# Side-chain changes in a minibinder against Ribonuclease D

Target, Ribonuclease D: MTIALDKITLHRGDLPDDLDLGNAVAIDCETMGLDPHRDRLCLVQLSSGDGTAHLVQIARGQDAAPNLARLLTDRAVLKLFHFGRFDIAAMYHTFGALAEPVWCSKIASRLVRTYTDRHGLKALLSELLGEDISKLQQTSDWGAEELTKDQMAYAASDVLYLHRLKEALDARLAREERTELAQACFDFLPTRAKLDLIGYPDTDIFAHS

Starting binder: GEEARKKFKEQLAELLEKYREEFEEEIKDVDFDSVEALHFAALALAKENDDIFKELRKIQDDYYANQ

Predicted starting complex, target first:
Amino acid sequence: MTIALDKITLHRGDLPDDLDLGNAVAIDCETMGLDPHRDRLCLVQLSSGDGTAHLVQIARGQDAAPNLARLLTDRAVLKLFHFGRFDIAAMYHTFGALAEPVWCSKIASRLVRTYTDRHGLKALLSELLGEDISKLQQTSDWGAEELTKDQMAYAASDVLYLHRLKEALDARLAREERTELAQACFDFLPTRAKLDLIGYPDTDIFAHS
Amino acid sequence: GEEARKKFKEQLAELLEKYREEFEEEIKDVDFDSVEALHFAALALAKENDDIFKELRKIQDDYYANQ
């Protein structure tokens, strides 16, 4: 179901001073395209897992968000992503802030849901939580100066469930005895994002050939 | 150019049609006459599907290289 708009707070440019989102924060991004060097970051969505979301609208040409950067680099705060590789790279390119430590539902899913190739957020929410987020409300121009309420509700929905997903996926990782393997992958993810930015986006840096 | 934009639109439409069965609810209302609508729909689906991500990145790279 769509999140109520009174649970969404829109901020222009940065998070407010003194916002406390706890020690585990779900994060997602919207961009103009898939190459951070060409396609600007437009929106950062955040949730503490309490049923509310914060949206930070990033202006064209903006290259700083000090409060958001502090949160991204705060080692006492775990950043939860779905497909964190992309979002980490986009935010690092834009703000110079490398998110650490991180957890990624897509990586966790690949390690414990070996019976499927379906590792998208929709598939995870349906199977693990029984939640349906299939409404891609005219996911149009994220770079528009004014976001519609449908855009805001859609963007917020991507961060509302990651804490519950983490609980479910961590339990499966433990059951499959893959917790430490997953942790090593999460720890590498910021470095992977940096490799993507310096010219290695489709390169397995460990490959023999 | 106009030719590059036309090719971009065609490639985006083909991409969305290839994945229509998986994402029917997400695609059914997309305006296939609008390159912008096709592009943003593809961006949203790329977050859900690794193959779409790879295909869309190639389509975007080709478009901007020929613009």

Nothing was measured at the bench; all structures and effects on binding were computed.

## 1. F40K

The first design changed F40, on binder helix 3, which lay against the target's M32, T139, S140 and D141. F40K gave a predicted loss, and the starting binder remained the parent sequence. Lysine hydrogen-bonded to the backbone of target Q138 but no longer met M32 or D141. The new bond may not have repaid the cost of partly burying a charge.

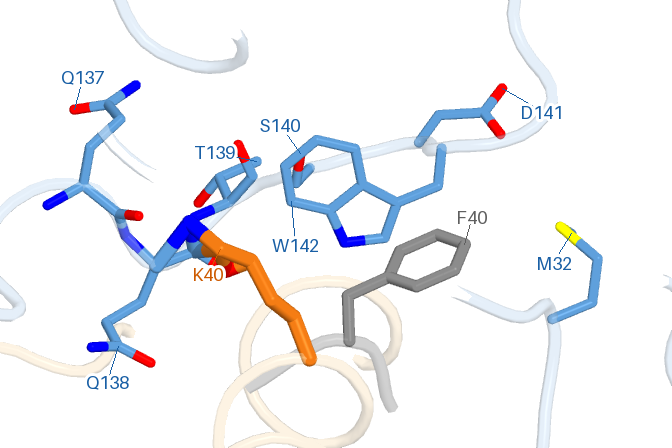
F40K beside target M32 and Q137 to W142, with the old side chain in gray, the new one in orange and target residues in blue. The close-ups each come from a single predicted structure, whose polar contacts are dashed; the text counts only contacts that most of the models share.

## 2. R57W and Q60W

On binder helix 4, R57 only grazed target L34 and P201, while Q60 hydrogen-bonded to target R38 and the L34 backbone. With tryptophan at both positions, the modelled interface deteriorated sharply, and the pair was dropped. W57 rested on target L34, D35 and P201, and W60 on R38, but the glutamine's hydrogen bonds were gone. Added bulk probably could not replace them, although the two changes were not separated here.

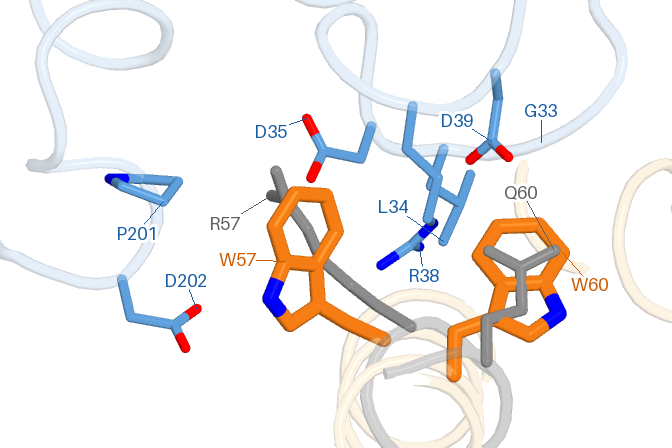
R57W and Q60W near target L34, D35, R38 and P201.

## 3. D29Y

D29, in a binder loop, made only glancing contact with target Q138. D29Y left predicted binding about the same and was not kept. The tyrosine found no lasting partner, suggesting that this position contributed little.

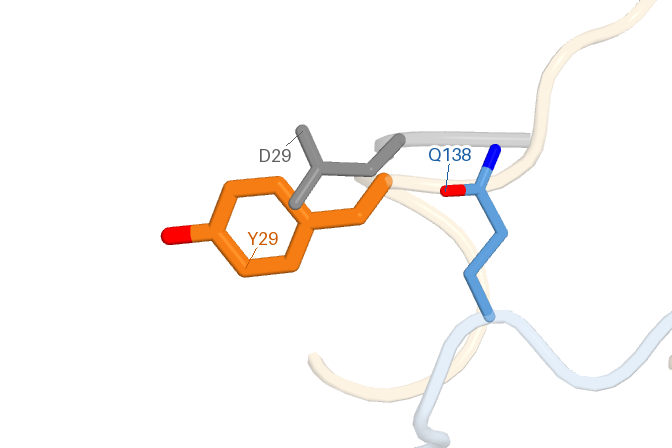
D29Y and target Q138.

## 4. E36K and Y64H

Binder E36, on helix 3, had no stable contact with the target, and Y64, on helix 4, leaned on target R38. Together, E36K and Y64H were predicted to improve binding, and this design became the parent sequence. K36 formed a salt bridge with target D141, while H64 stayed against R38. Binder F40 also reached target W142, and binder R57 engaged target D35 and the L34 backbone. Replacing an acid with a base near D141 plausibly helped, but neither change was tested alone.

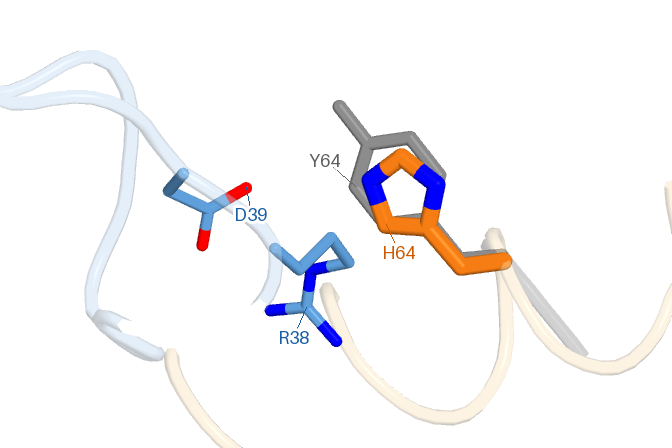
Y64H beside target R38 and D39.

## 5. Q60E

Binder Q60 sat against target G33 and L34, hydrogen-bonded to the L34 backbone and to R38. The modelled interface improved with Q60E, which was carried forward. Glutamate preserved the packing and the backbone bond, and made a salt bridge with R38. Having nearly the shape of glutamine, it probably added a favorable charge without disturbing the fit, despite the nearby target acid D39.

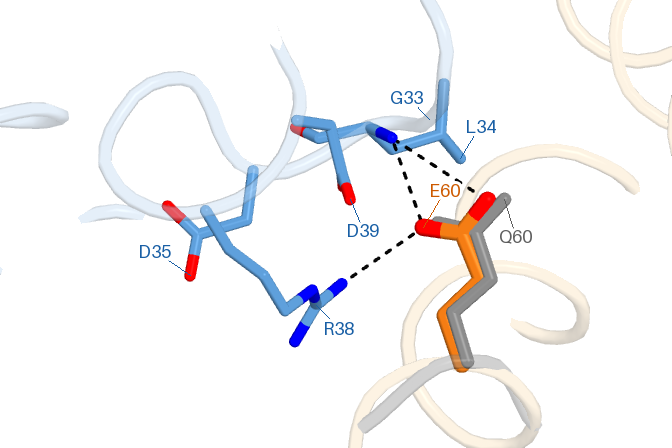
Q60E with target G33, L34, D35, R38 and D39.

## 6. F40S

In the parent sequence, binder F40 covered target M32, S140, D141 and W142. F40S made no appreciable difference to predicted binding, and phenylalanine stayed. Serine touched S140 and hydrogen-bonded to the backbone of target T139, perhaps offsetting the lost packing. The ring thus seemed dispensable, and the earlier loss more likely reflected lysine's length or charge.

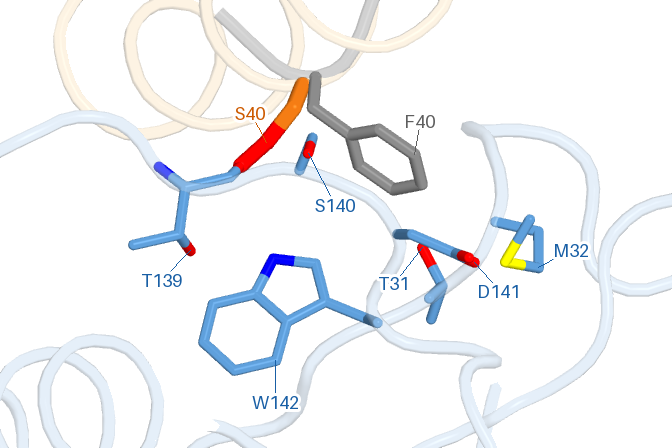
F40S near target M32 and T139 to W142.

## 7. E60W

This design put tryptophan in place of binder E60, which linked the target's L34 backbone and R38. A large predicted loss followed, and the change was discarded. W60 merely brushed R38, and binder R57 lost its hold on target L34 and D35. The bulky ring apparently fitted poorly against this loop and could not reproduce the polar contacts.

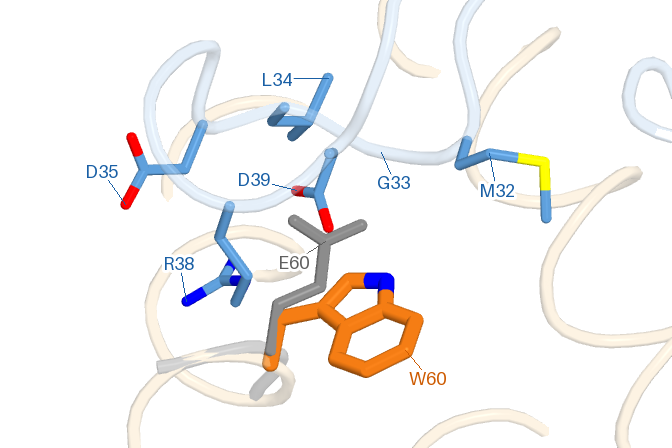
E60W beside target M32 to D35, R38 and D39.

## 8. L56H

L56, on binder helix 4, rested against target L34. L56H was predicted to impair binding, so leucine was retained. Histidine still contacted L34, though elsewhere binder K47 lost its salt bridge to target D158. A polar ring was probably a poorer partner for the hydrophobic L34 side chain.

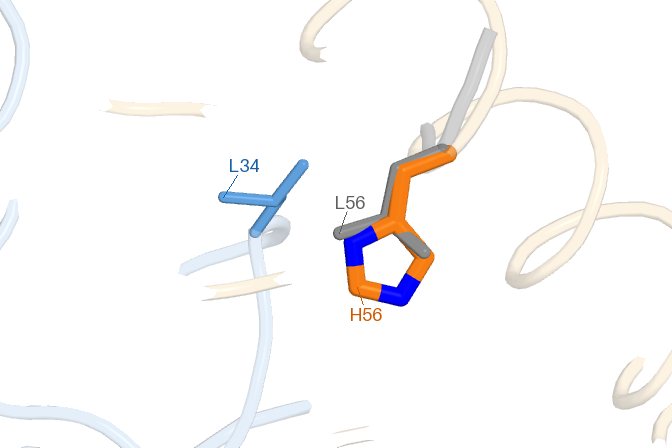
L56H and target L34.

## 9. L56F and E60D

Binder L56 and E60 both touched target L34, with E60 also bonding to its backbone and pairing with target R38. Changing them to phenylalanine and aspartate made the modelled interface deteriorate greatly, and the parent sequence stood. F56 still met L34. D60 kept the salt bridge but lost the packing and the backbone bond, presumably because aspartate is a carbon shorter. Binder K47 also lost its pairing with target D28 and D158. The larger F56 may have shared responsibility.

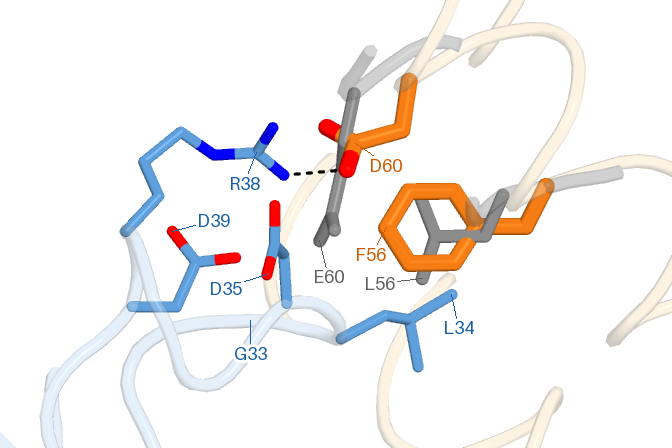
L56F and E60D near target G33, L34, R38 and D39.

## 10. E25W and L56P

E25, on binder helix 2, had no consistent target partner, whereas L56 contacted target L34. E25W with L56P produced a large predicted loss and was set aside. The binder could not be placed reliably on the target, so no contacts explained the result. Proline lacks a backbone amide hydrogen and may have disrupted helix 4, but its effect was not isolated.

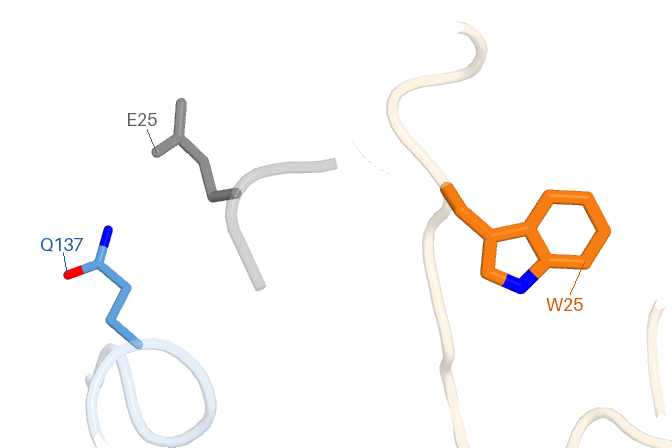
E25W near target Q137, with the variant superimposed on the pose of the parent sequence.

## 11. E48R and R57E

E48, on binder helix 3, nestled against target G120 and L121 and hydrogen-bonded to the backbone of L121 and K122. Binder R57 lay on target L34 and formed a salt bridge with D35. Reversing both charges was predicted to impair binding severely, and neither change was kept. R48 turned toward target I133, Y154 and D158, while E57 scarcely reached L34. Both could have hurt: arginine cannot stand in for glutamate as a hydrogen-bond acceptor, and E57 would tend to repel D35.

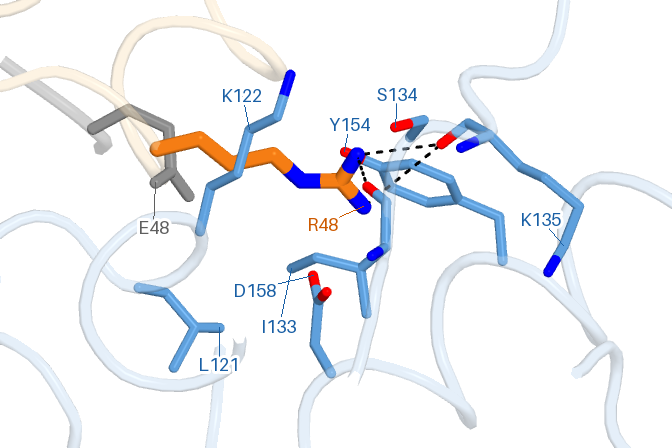
E48R among target L121, K122, I133, Y154 and D158.

## 12. E48V

Here binder E48, the partner of the target backbone at L121 and K122, was changed alone. The modelled interface deteriorated markedly with valine, and glutamate stayed. V48 made only faint contact with that site, and binder R57 came away from target L34 and D35. A short nonpolar side chain probably left the backbone amides without an acceptor.

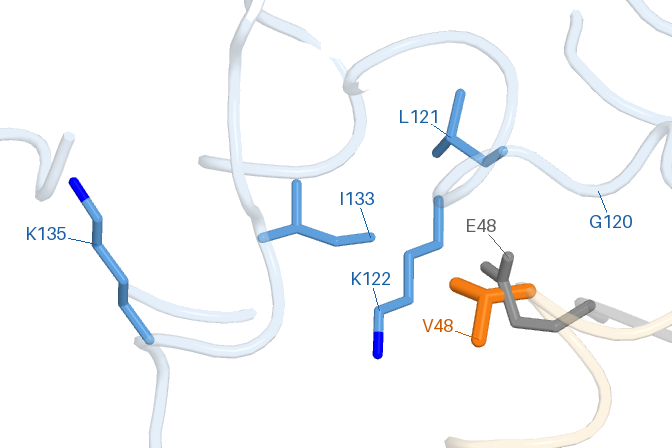
E48V beside target G120, L121, K122 and I133.

## 13. K47R and E48L

K47, on binder helix 3, paired with target D28, E30 and D158 and bonded to the C29 backbone. Its neighbor E48 held the target backbone at L121 and K122. For K47R with E48L the predicted loss was large, leaving the parent sequence in place. Arginine preserved the lysine's contacts, whereas leucine lost the glutamate's hydrogen bonds. Given the valine result, E48L was the likelier cause, though K47R was never tested alone.

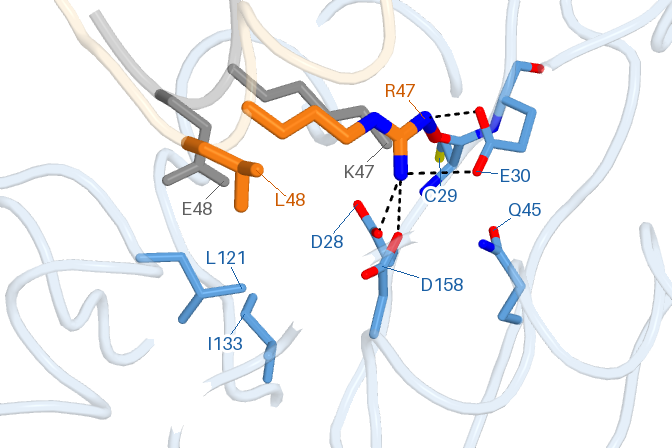
K47R and E48L with target D28, C29, E30, L121 and D158.

## 14. A41Q and H64Y

A41, on binder helix 3, had no persistent target contact, and binder H64 lay against target R38. Predicted binding was essentially unchanged by A41Q and H64Y, which were not adopted. Q41 only skimmed target K135 and Q138, and Y64 rested on R38 as histidine had. Either ring seemed acceptable, which pointed indirectly to E36K as the useful change in design 4.

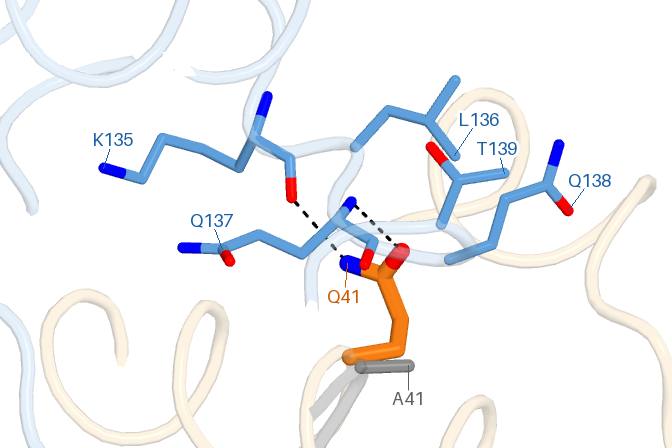
A41Q near target K135 to T139.

## 15. E60I

Isoleucine replaced binder E60, which contacted target G33, L34 and R38. The change was predicted to impair binding strongly and was rejected. I60 still touched L34 but made neither the backbone bond nor the salt bridge, and binder F53 lost contact with target F86. Hydrophobic contact alone appeared insufficient here.

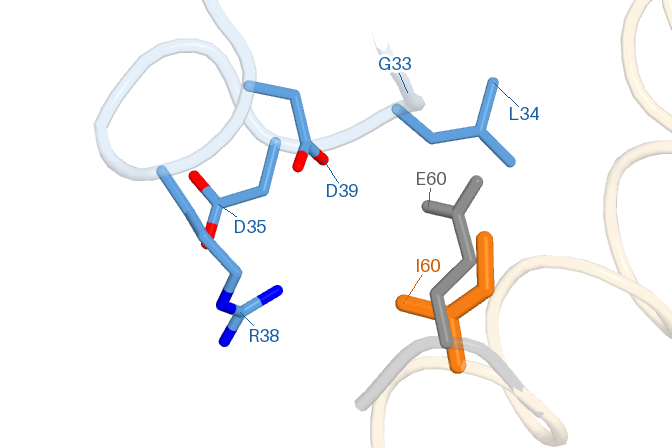
E60I with target G33, L34, D35, R38 and D39.

## The resulting binder

Design 5, carrying E36K, Q60E and Y64H, was the best overall, with a confidently modelled interface and a large predicted gain over the start.

Final sequence: GEEARKKFKEQLAELLEKYREEFEEEIKDVDFDSVKALHFAALALAKENDDIFKELRKIEDDYHANQ

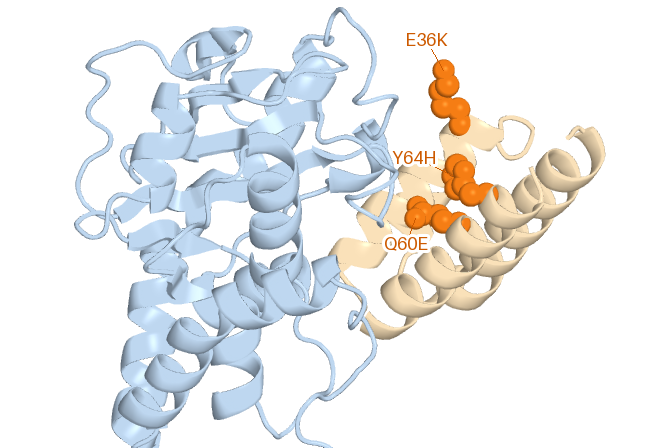
The final complex, with the target in pale blue, the binder in pale orange and the side chains changed by E36K, Q60E and Y64H as orange spheres.

## What the predictions favored

The predictions favored glutamates that reached the target's loop backbones: binder E48 at L121 and K122, and binder E60 at L34, where it also paired with R38. Glutamine served less well at 60, and every design that lost the backbone bonding at either position showed a large predicted loss.

The best design also surrounded target L34 with hydrophobic binder residues L43, F53 and L56. Its charges complemented the target's: binder K47 met D28, E30 and D158, K36 met D141, R57 met D35, and D50 met K106 and R110. L43, D50 and F53 were never varied, so their roles rested on modelled contacts alone. Binder positions 29, 41 and 64 appeared tolerant, and 40 accepted phenylalanine or serine.

The predictions argued against lysine at 40, histidine at 56, and hydrophobic side chains at 48 or 60. Aspartate at 60, phenylalanine or proline at 56, and reversed charges at 48 and 57 also looked unfavorable, although each was seen only alongside another change.